The target is an alkylhydroperoxidase from Pseudomonadota, or possibly one domain of it. The site is a helical surface that combines a cluster of glutamates with a hydrophobic patch.

Target sequence: MTDMHAPVTHEQNDPELIGHLGQVHPMMETRGLAPSLSALIELRASQINQCAYCVNMHVTEARKAGVPQEKLDKVIVWRHTNTFDDAERAVLAWTEALTKLDHHTDYASLRGTLRQHFSEHEITIITTDIAMINMWNRIQVSKH

Starting nanobody: EVQLVESGGGLVQAGGSLRLSCVASGISFKGKTVAWYRQPPGNERDWVATIGYMFIAQADSVKGRFTVSRDNAKNTLYLQMNSLEPEDTATYYCWDPANIIWGQGTLVTVSS

A model of the two together, with the target as the first chain:
Amino acid sequence: MTDMHAPVTHEQNDPELIGHLGQVHPMMETRGLAPSLSALIELRASQINQCAYCVNMHVTEARKAGVPQEKLDKVIVWRHTNTFDDAERAVLAWTEALTKLDHHTDYASLRGTLRQHFSEHEITIITTDIAMINMWNRIQVSKH
Amino acid sequence: EVQLVESGGGLVQAGGSLRLSCVASGISFKGKTVAWYRQPPGNERDWVATIGYMFIAQADSVKGRFTVSRDNAKNTLYLQMNSLEPEDTATYYCWDPANIIWGQGTLVTVSS
């Protein structure tokens, strides 16, 4: 008898499909996405989406990439600390905007701030990483 | 050139343990989907376990006994095999579906 409330373990059911989705991540790394920046993006998006597995994983990966514990502790309140430089703050704002998708967000202004620190190619990679982690957050949260 | 090299196979008594390694060169395992397969003597290759960007999946026949992991700093995939049984006897292969490449395999023999 199947427990009607048990989570569906998508990766057990179709590891090939779920595995294929993950192949984007090595590509982004070879295109210059710094591991420390990726960690901030992925942790912040995962906090907003309340994915417990994702938050734990990204904290672990960020520490392996050398991100100081103080930064990890303060990502959730990044606006109100001096821990993050201007480039990191621009990326965190972009991450929040693309995760929450508030109807009144001024994307052009946020993008202008990003351009002060990143090339258009780098902004493409940053944006793709935000989109990919949001996708993974949904897959993982569906198992709560 | 992309190469996958397995090691750690050998002869072990039933109930024993082995740890297999797969070292990659020419590619990074970080974030990649990579898998372990095994081919029992005279049989087809069977899926054993997959580790992806945000997931681990394992065949039902090995759940609770085998653990897949990776060490990004060493560019190495591991298969920890515990409570080995004679039916686990096989050549174990590392598989990278993105590059469509197999390792040469490492033989595990489990004696009763």
């Amino acid at each position: 008898m199947t427990d009607m409330h048990a989570p569906v373990t998508h990766e057990q059911n179709d590891p090939e499909l779920i595995g294929h989705l993950g192949q984007v991540h090595p590509m982004m790394e070879t295109r210059g996405l710094a591991p420390s920046l990726s960690a901030l993006i992925e942790l912040r998006a995962s906090q907003i989406n309340q994915c417990a597995y994702c938050v734990n994983m990204h904290v672990t990966e960020a520490r392996k990439a050398g991100v100081p514990q103080e930064k990890l502790d303060k990502v959730i309140v990044w606006r109100h600390t001096n821990t993050f430089d201007d480039a990191e703050r621009a990326v965190l704002a972009w991450t929040e905007a693309l995760t929450k998708l508030d109807h009144h967000t001024d994307y052009a202004s946020l993008r202008g701030t990003l351009r002060q620190h990143f090339s258009e190619h780098e902004i493409t990679i940053i944006t793709t990483d935000i989109a990919m982690i949001n996708m993974w957050n949904r897959i993982q949260v569906s198992k709560h | 050139e992309v190469q996958l090299v397995e090691s750690g196979g050998g002869l072990v008594q039933a109930g024993g343990s082995l740890r297999l390694s797969c070292v990659a060169s020419g590619i990074s395992f970080k974030g990649k989907t990579v898998a372990w397969y095994r081919q029992p003597p005279g049989n087809e290759r069977d899926w054993v376990a997959t580790i992806g960007y945000m997931f681990i999946a394992q065949a039902d026949s090995v759940k609770g006994r085998f653990t897949v992991s990776r060490d990004n700093a060493k560019n190495t995939l591991y298969l920890q095999m515990n409570s080995l049984e004679p039916e686990d006897t096989a050549t174990y292969y590392c598989w990278d579906p993105a590059n469509i490449i197999w390792g040469q395999g490492t033989l595990v023999t489990v004696s009763s």

Numbering is sequential along each chain and follows no antibody scheme. Every structure and outcome here is computed, and none comes from measurement.

At the start, the binder's CDR1 lies along target G19, P26 and E29. In CDR2, binder Y53 and M54 meet the hydrophobic patch around target W136, while binder F55, A57 and Q58 sit near target E11 and Q12.

## Variant 1

Problem: Binder F55 rests against target E11, I18 and G19. What does F55->R do?

Solution: Predicted affinity is lower, so the starting design stays. The variant cannot be placed reliably on the target. Arginine could in principle pair with target E11, but a nonpolar partner for I18 may matter more.

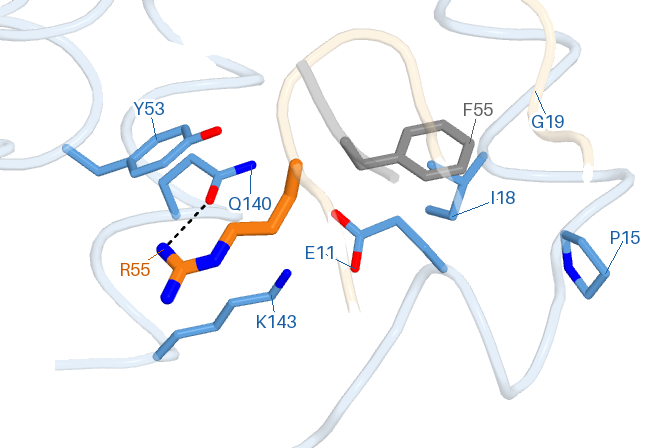
F55->R is shown with the old side chain in gray, the new one in orange and target residues, including E11, I18 and G19, in blue. Each close-up shows one of several predicted models, with close polar atoms joined by dashes; the text goes by what most predictions agree on, which may be fewer bonds.

## Variant 2

Problem: In CDR1, binder G31 only grazes target G22 and P26, and binder K32 leans on P26. How does G31->R + K32->Y fare?

Solution: The pair is predicted to stabilize the complex and is carried forward. R31 lies against target H25 and forms a salt bridge with E42, while Y32 covers target Q23. Binder S28 gains a hydrogen bond to target E29 as binder K30 loses its salt bridge there. Bringing a long, positive side chain to an acidic area plausibly helps, though neither mutation is tested alone.

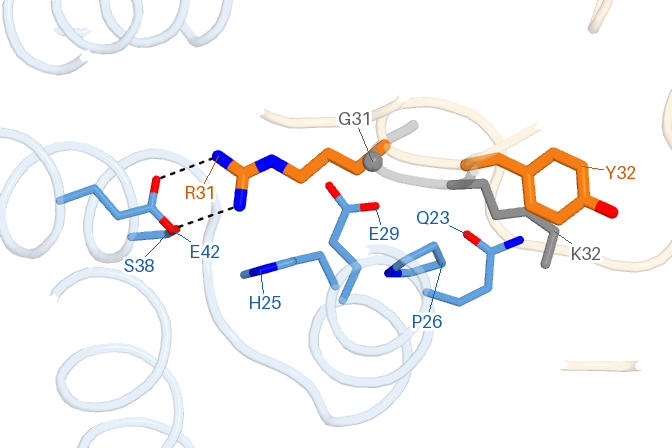
G31->R + K32->Y is shown with target Q23, H25, P26 and E42.

## Variant 3

Problem: Binder I27 touches target P26, binder Y32 touches Q23, and binder M54 nestles among target C54, M57, I133 and W136. What follows from I27->Q + Y32->Q + M54->V?

Solution: Predicted affinity is much lower than for the best design so far, and no dependable binding arrangement emerges. Each mutation removes nonpolar surface, and valine may be too short for the patch, but their effects cannot be separated.

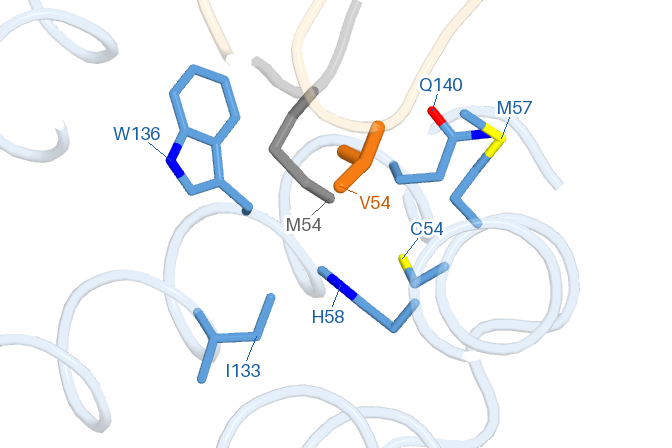
M54->V is shown with target C54, M57, I133 and W136.

## Variant 4

Problem: Binder Y32 and CDR3 residue A98 both contact target Q23, while binder A59 brushes target Q12. Does Y32->L + A59->Y + A98->Q help or hurt?

Solution: It is predicted to destabilize the complex greatly and is set aside. The binder's placement is too uncertain for contacts to explain why. Losing the ring at 32 and crowding at 59 or 98 are both possible.

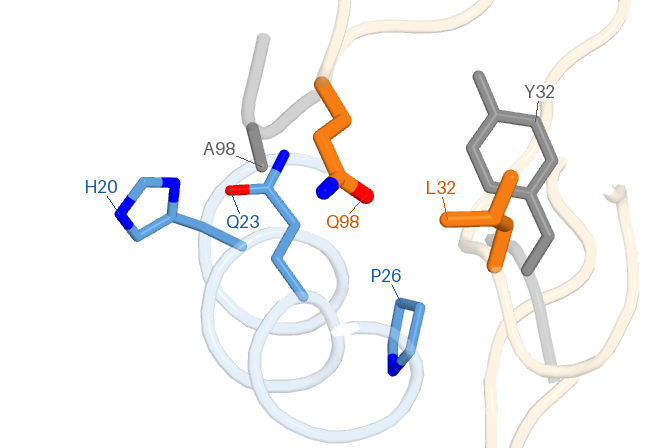
Y32->L + A98->Q is shown with target H20, Q23 and P26.

## Variant 5

Problem: Binder K30 now makes only glancing contact with target E29. What is the effect of K30->R?

Solution: Predicted affinity is higher, and R30 joins the best design so far. It forms salt bridges with target E29 and E61 and rests on P35. Binder R31 also gains a bridge to E29, although binder M54 loses contact with target C54 and I133. Since the charge is unchanged, the likely advantage is arginine's reach and its broad guanidinium group, which can engage neighboring carboxylates together.

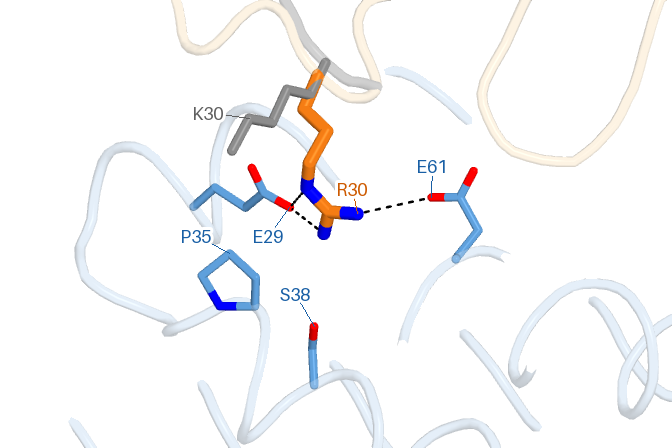
K30->R is shown with target E29, P35 and E61.

## Variant 6

Problem: Binder S28 touches target P26 and hydrogen bonds to E29 and, through the backbone, to T30. Binder Y32 covers target Q23. What happens with S28->G + Y32->T?

Solution: Predicted affinity is far lower, so neither mutation is kept. G28 has no lasting contact, and T32 meets target P26 instead of Q23. Binder T33 also loses its hydrogen bonds to Q23. The serine hydroxyl, the tyrosine ring or both probably help seat CDR1.

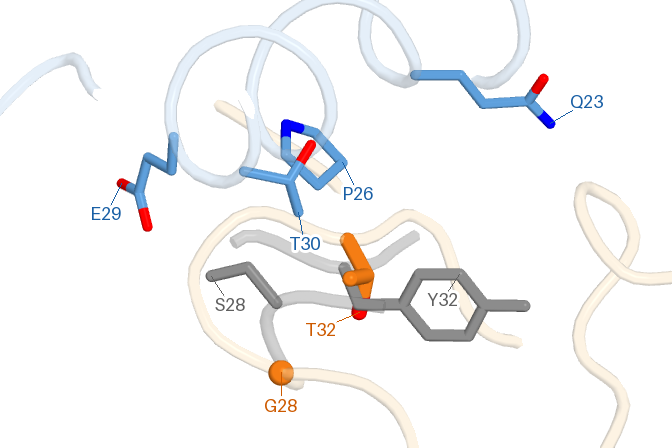
S28->G + Y32->T is shown with target Q23, P26, E29 and T30.

## Variant 7

Problem: Binder Y53 lies among target H25, M57, H58 and W136 and hydrogen bonds to E42. Binder I27 and A57 touch target P26 and E11, respectively. How does I27->Y + Y53->W + A57->D compare?

Solution: These mutations are predicted to destabilize the complex severely, leaving no trustworthy pose. Tryptophan is bulkier than tyrosine and lacks its hydroxyl, and aspartate may be repelled by target E11. Either could contribute, as could the ring at 27.

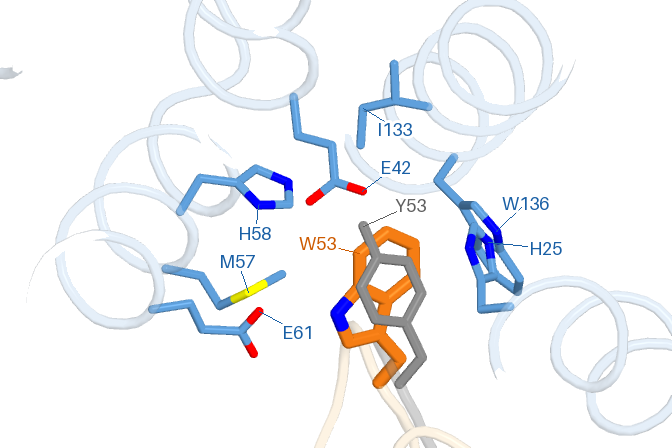
Y53->W is shown with target H25, E42, H58 and W136.

## Variant 8

Problem: Binder R31 rests on target H25 and forms salt bridges with E29 and E42. What does R31->N change?

Solution: Predicted affinity is lower, and R31 stays. N31 hydrogen bonds to target E29 but gives up the salt bridges and the H25 contact. This isolated mutation suggests that the position benefits from length, positive charge or both.

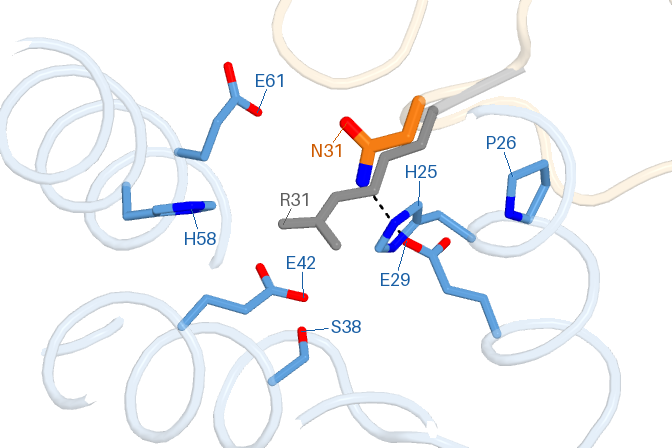
R31->N is shown with target H25, E29 and E42.

## Variant 9

Problem: Binder R31 pairs with target E29 and E42, while binder M54 contacts target Y53, M57 and W136. What comes of R31->K + M54->E?

Solution: The pair is predicted to destabilize the complex and is dropped. K31 touches target H25, P26 and E29 and hydrogen bonds to S38, but makes no salt bridge. E54 hydrogen bonds to target H58 yet sits close to the negative E42. Lost ion pairs and charge repulsion may both be at work.

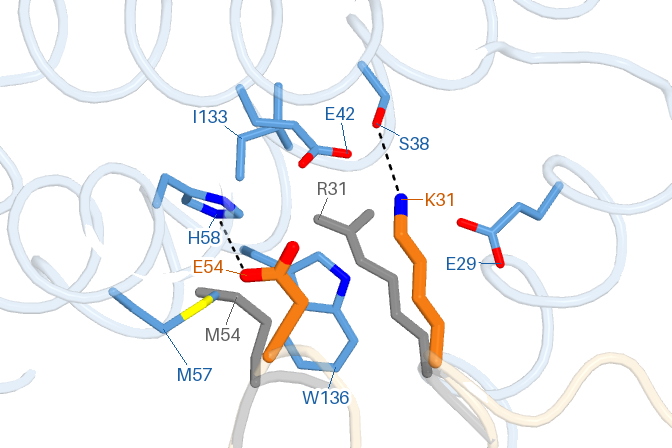
R31->K + M54->E is shown with target E29, S38, E42, H58 and W136.

## Variant 10

Problem: Binder Y32 contacts target Q23, and binder A98 sits against target H20 and Q23. Where does Y32->N + A98->K lead?

Solution: Predicted affinity is much lower, and the best design so far is unchanged. Without a reliable pose, the cause is a guess. Asparagine may not replace the ring's surface, or lysine may not fit where alanine does.

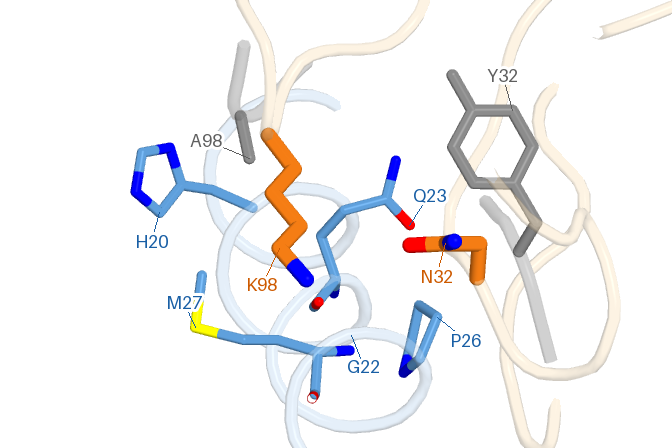
Y32->N + A98->K is laid onto the earlier design's pose beside target H20, Q23 and P26.

## Variant 11

Problem: Binder F55 still lies against target E11, I18 and G19. How does F55->K fare?

Solution: Lysine is predicted to destabilize the complex strongly and is not kept. K55 ends up near the like charge of target K143, and in CDR1 binder I27 and S28 lose contact with target P26. Together with the arginine result, this suggests that positive charge suits the spot poorly, despite the nearby target E11.

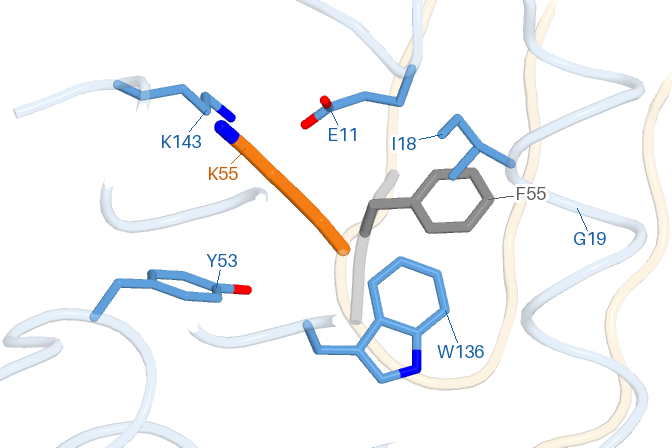
F55->K is shown with target E11, I18 and K143.

## Variant 12

Problem: Binder R31 engages target H25, E29 and E42, whereas binder A59 scarcely reaches target Q12. What does R31->H + A59->Y do?

Solution: Predicted affinity is far lower, and the binder has no convincing placement. Histidine is shorter than arginine and mostly neutral, so it probably cannot maintain the salt bridges. Y59, also present in variant 4, may add a cost of its own.

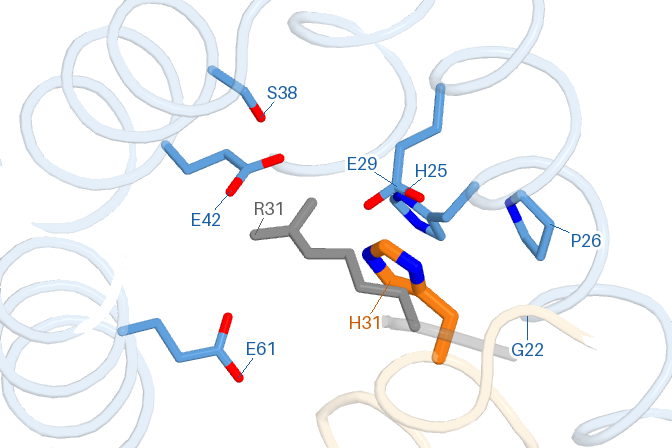
R31->H is shown with target H25, E29 and E42.

## Variant 13

Problem: Binder Y53 contacts target H25, W136 and E42, among others. Binder F55 touches target E11, I18 and G19, and binder A98 touches H20 and Q23. What is expected of Y53->R + F55->I + A98->I?

Solution: The set is predicted to destabilize the complex greatly, and its new contacts cannot be established. Arginine would bring charge to the hydrophobic patch, and the branched isoleucines may fit poorly, but no single cause is isolated.

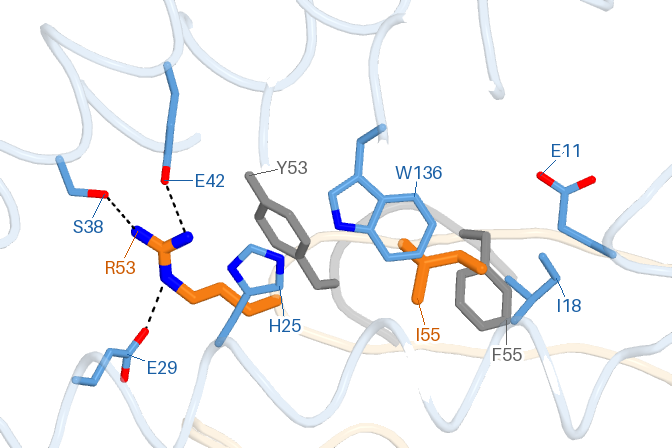
Y53->R + F55->I is shown with target I18, H25, E42 and W136.

## Variant 14

Problem: Binder S28 hydrogen bonds to target E29 and T30, and binder Y32 rests on target Q23. What about S28->Y + Y32->D?

Solution: Predicted affinity is much lower, so S28 and Y32 remain. Y28 finds no stable partner, D32 shifts to target P26, and binder T33 loses its hydrogen bonds to Q23. The pattern echoes variant 6 and again suggests that one or both replaced residues position the loop.

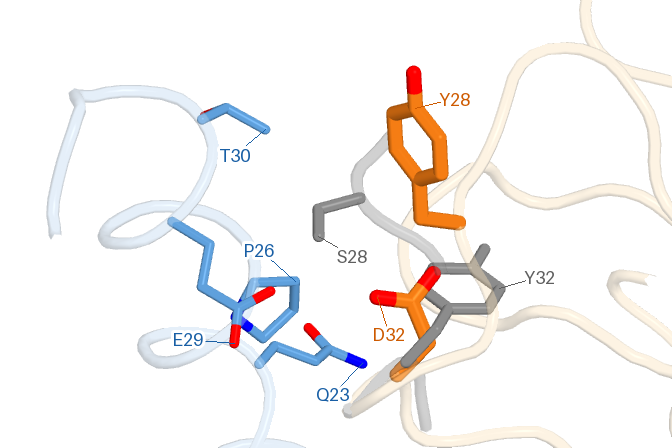
S28->Y + Y32->D is shown with target Q23, P26, E29 and T30.

## Variant 15

Problem: Binder F55 contacts target E11, I18 and G19, and binder A98 contacts target H20 and Q23. How does F55->L + A98->G turn out?

Solution: Predicted affinity is higher, and both mutations are carried forward. L55 keeps contact with target E11 and I18, while G98 only skims H20 and Q23. Binder M54 regains target C54, but some other contacts disappear, so the contacts do not clearly explain the gain. Leucine does preserve the nonpolar character that arginine and lysine give up.

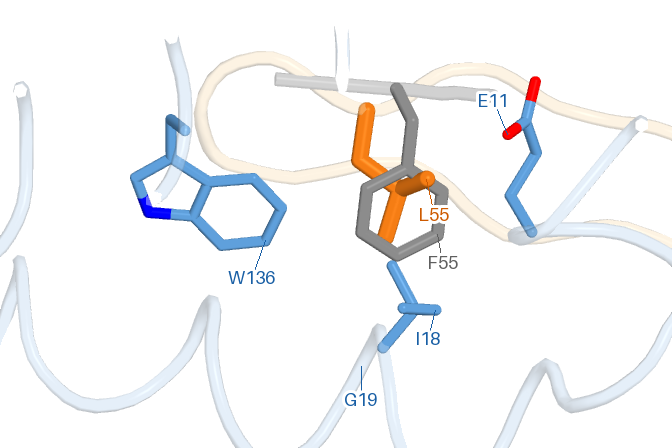
F55->L is shown with target E11, I18, G19 and W136.

## Variant 16

Problem: In CDR3, binder P97 touches target G19 and makes a backbone hydrogen bond to H20. Binder V34 and I100 have no persistent target contact. What results from V34->L + P97->L + I100->Q?

Solution: The combination is predicted to stabilize the complex and is kept. L97 lies against both target G19 and H20, while L34 and Q100 stay off the interface. Binder S28 and Y32 gain contact with target P26, although binder R31 loses its bridge to E29 and binder Y53 its hydrogen bond to E42. Better packing at 97 may help, but indirect effects of the other mutations are also possible.

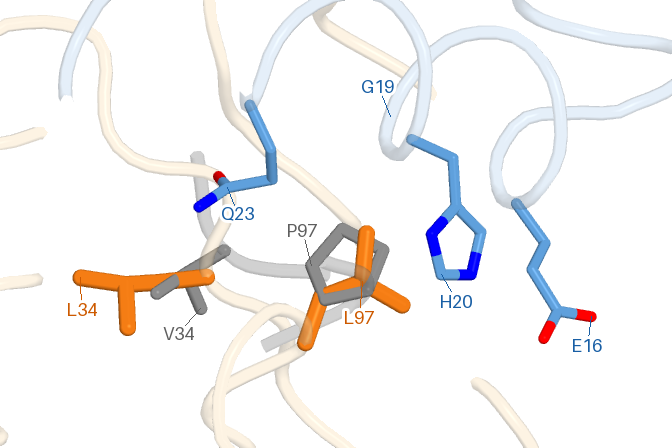
V34->L + P97->L is shown with target E16, G19, H20 and Q23.

## What the predictions favor

Variant 16 is the best design overall, with far higher predicted affinity than the start. It carries K30->R + G31->R + K32->Y + V34->L + F55->L + P97->L + A98->G + I100->Q.

Final sequence: EVQLVESGGGLVQAGGSLRLSCVASGISFRRYTLAWYRQPPGNERDWVATIGYMLIAQADSVKGRFTVSRDNAKNTLYLQMNSLEPEDTATYYCWDLGNQIWGQGTLVTVSS

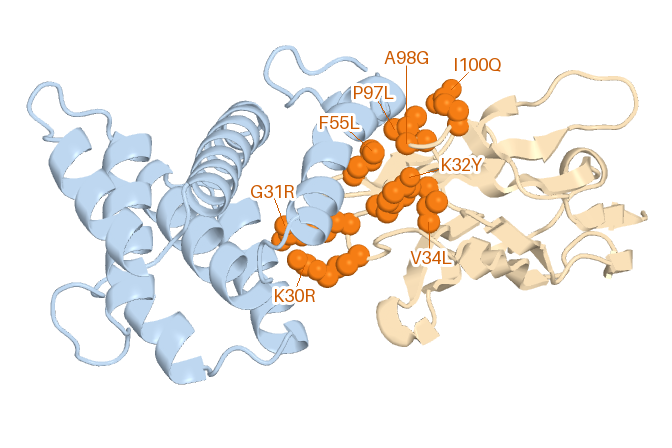
The final complex is shown with the target in pale blue, the binder in pale orange and the mutated side chains as orange spheres.

The predictions favor arginines at binder 30 and 31, facing target E29, E42 and E61, and single mutations support both choices. Nearby, binder S28, Y32 and T33 hold CDR1 along target G19, Q23 and P26. A small polar residue at 28 and an aromatic one at 32 appear suitable, though that evidence comes from combined mutations.

In CDR2, the favored designs keep tyrosine at 53 and a flexible, nonpolar methionine at 54 against target M57 and W136, with leucine or phenylalanine at 55 against target I18. In CDR3, leucine at 97 and a small residue at 98 accompany the best results near target H20.

The clearest things to avoid are positive charge at binder 55 and a short, neutral residue at 31. With less certainty, the predictions also disfavor acidic residues at binder 54 or 57, replacement of binder Y32 or Y53, and bulky side chains at 59 or 98.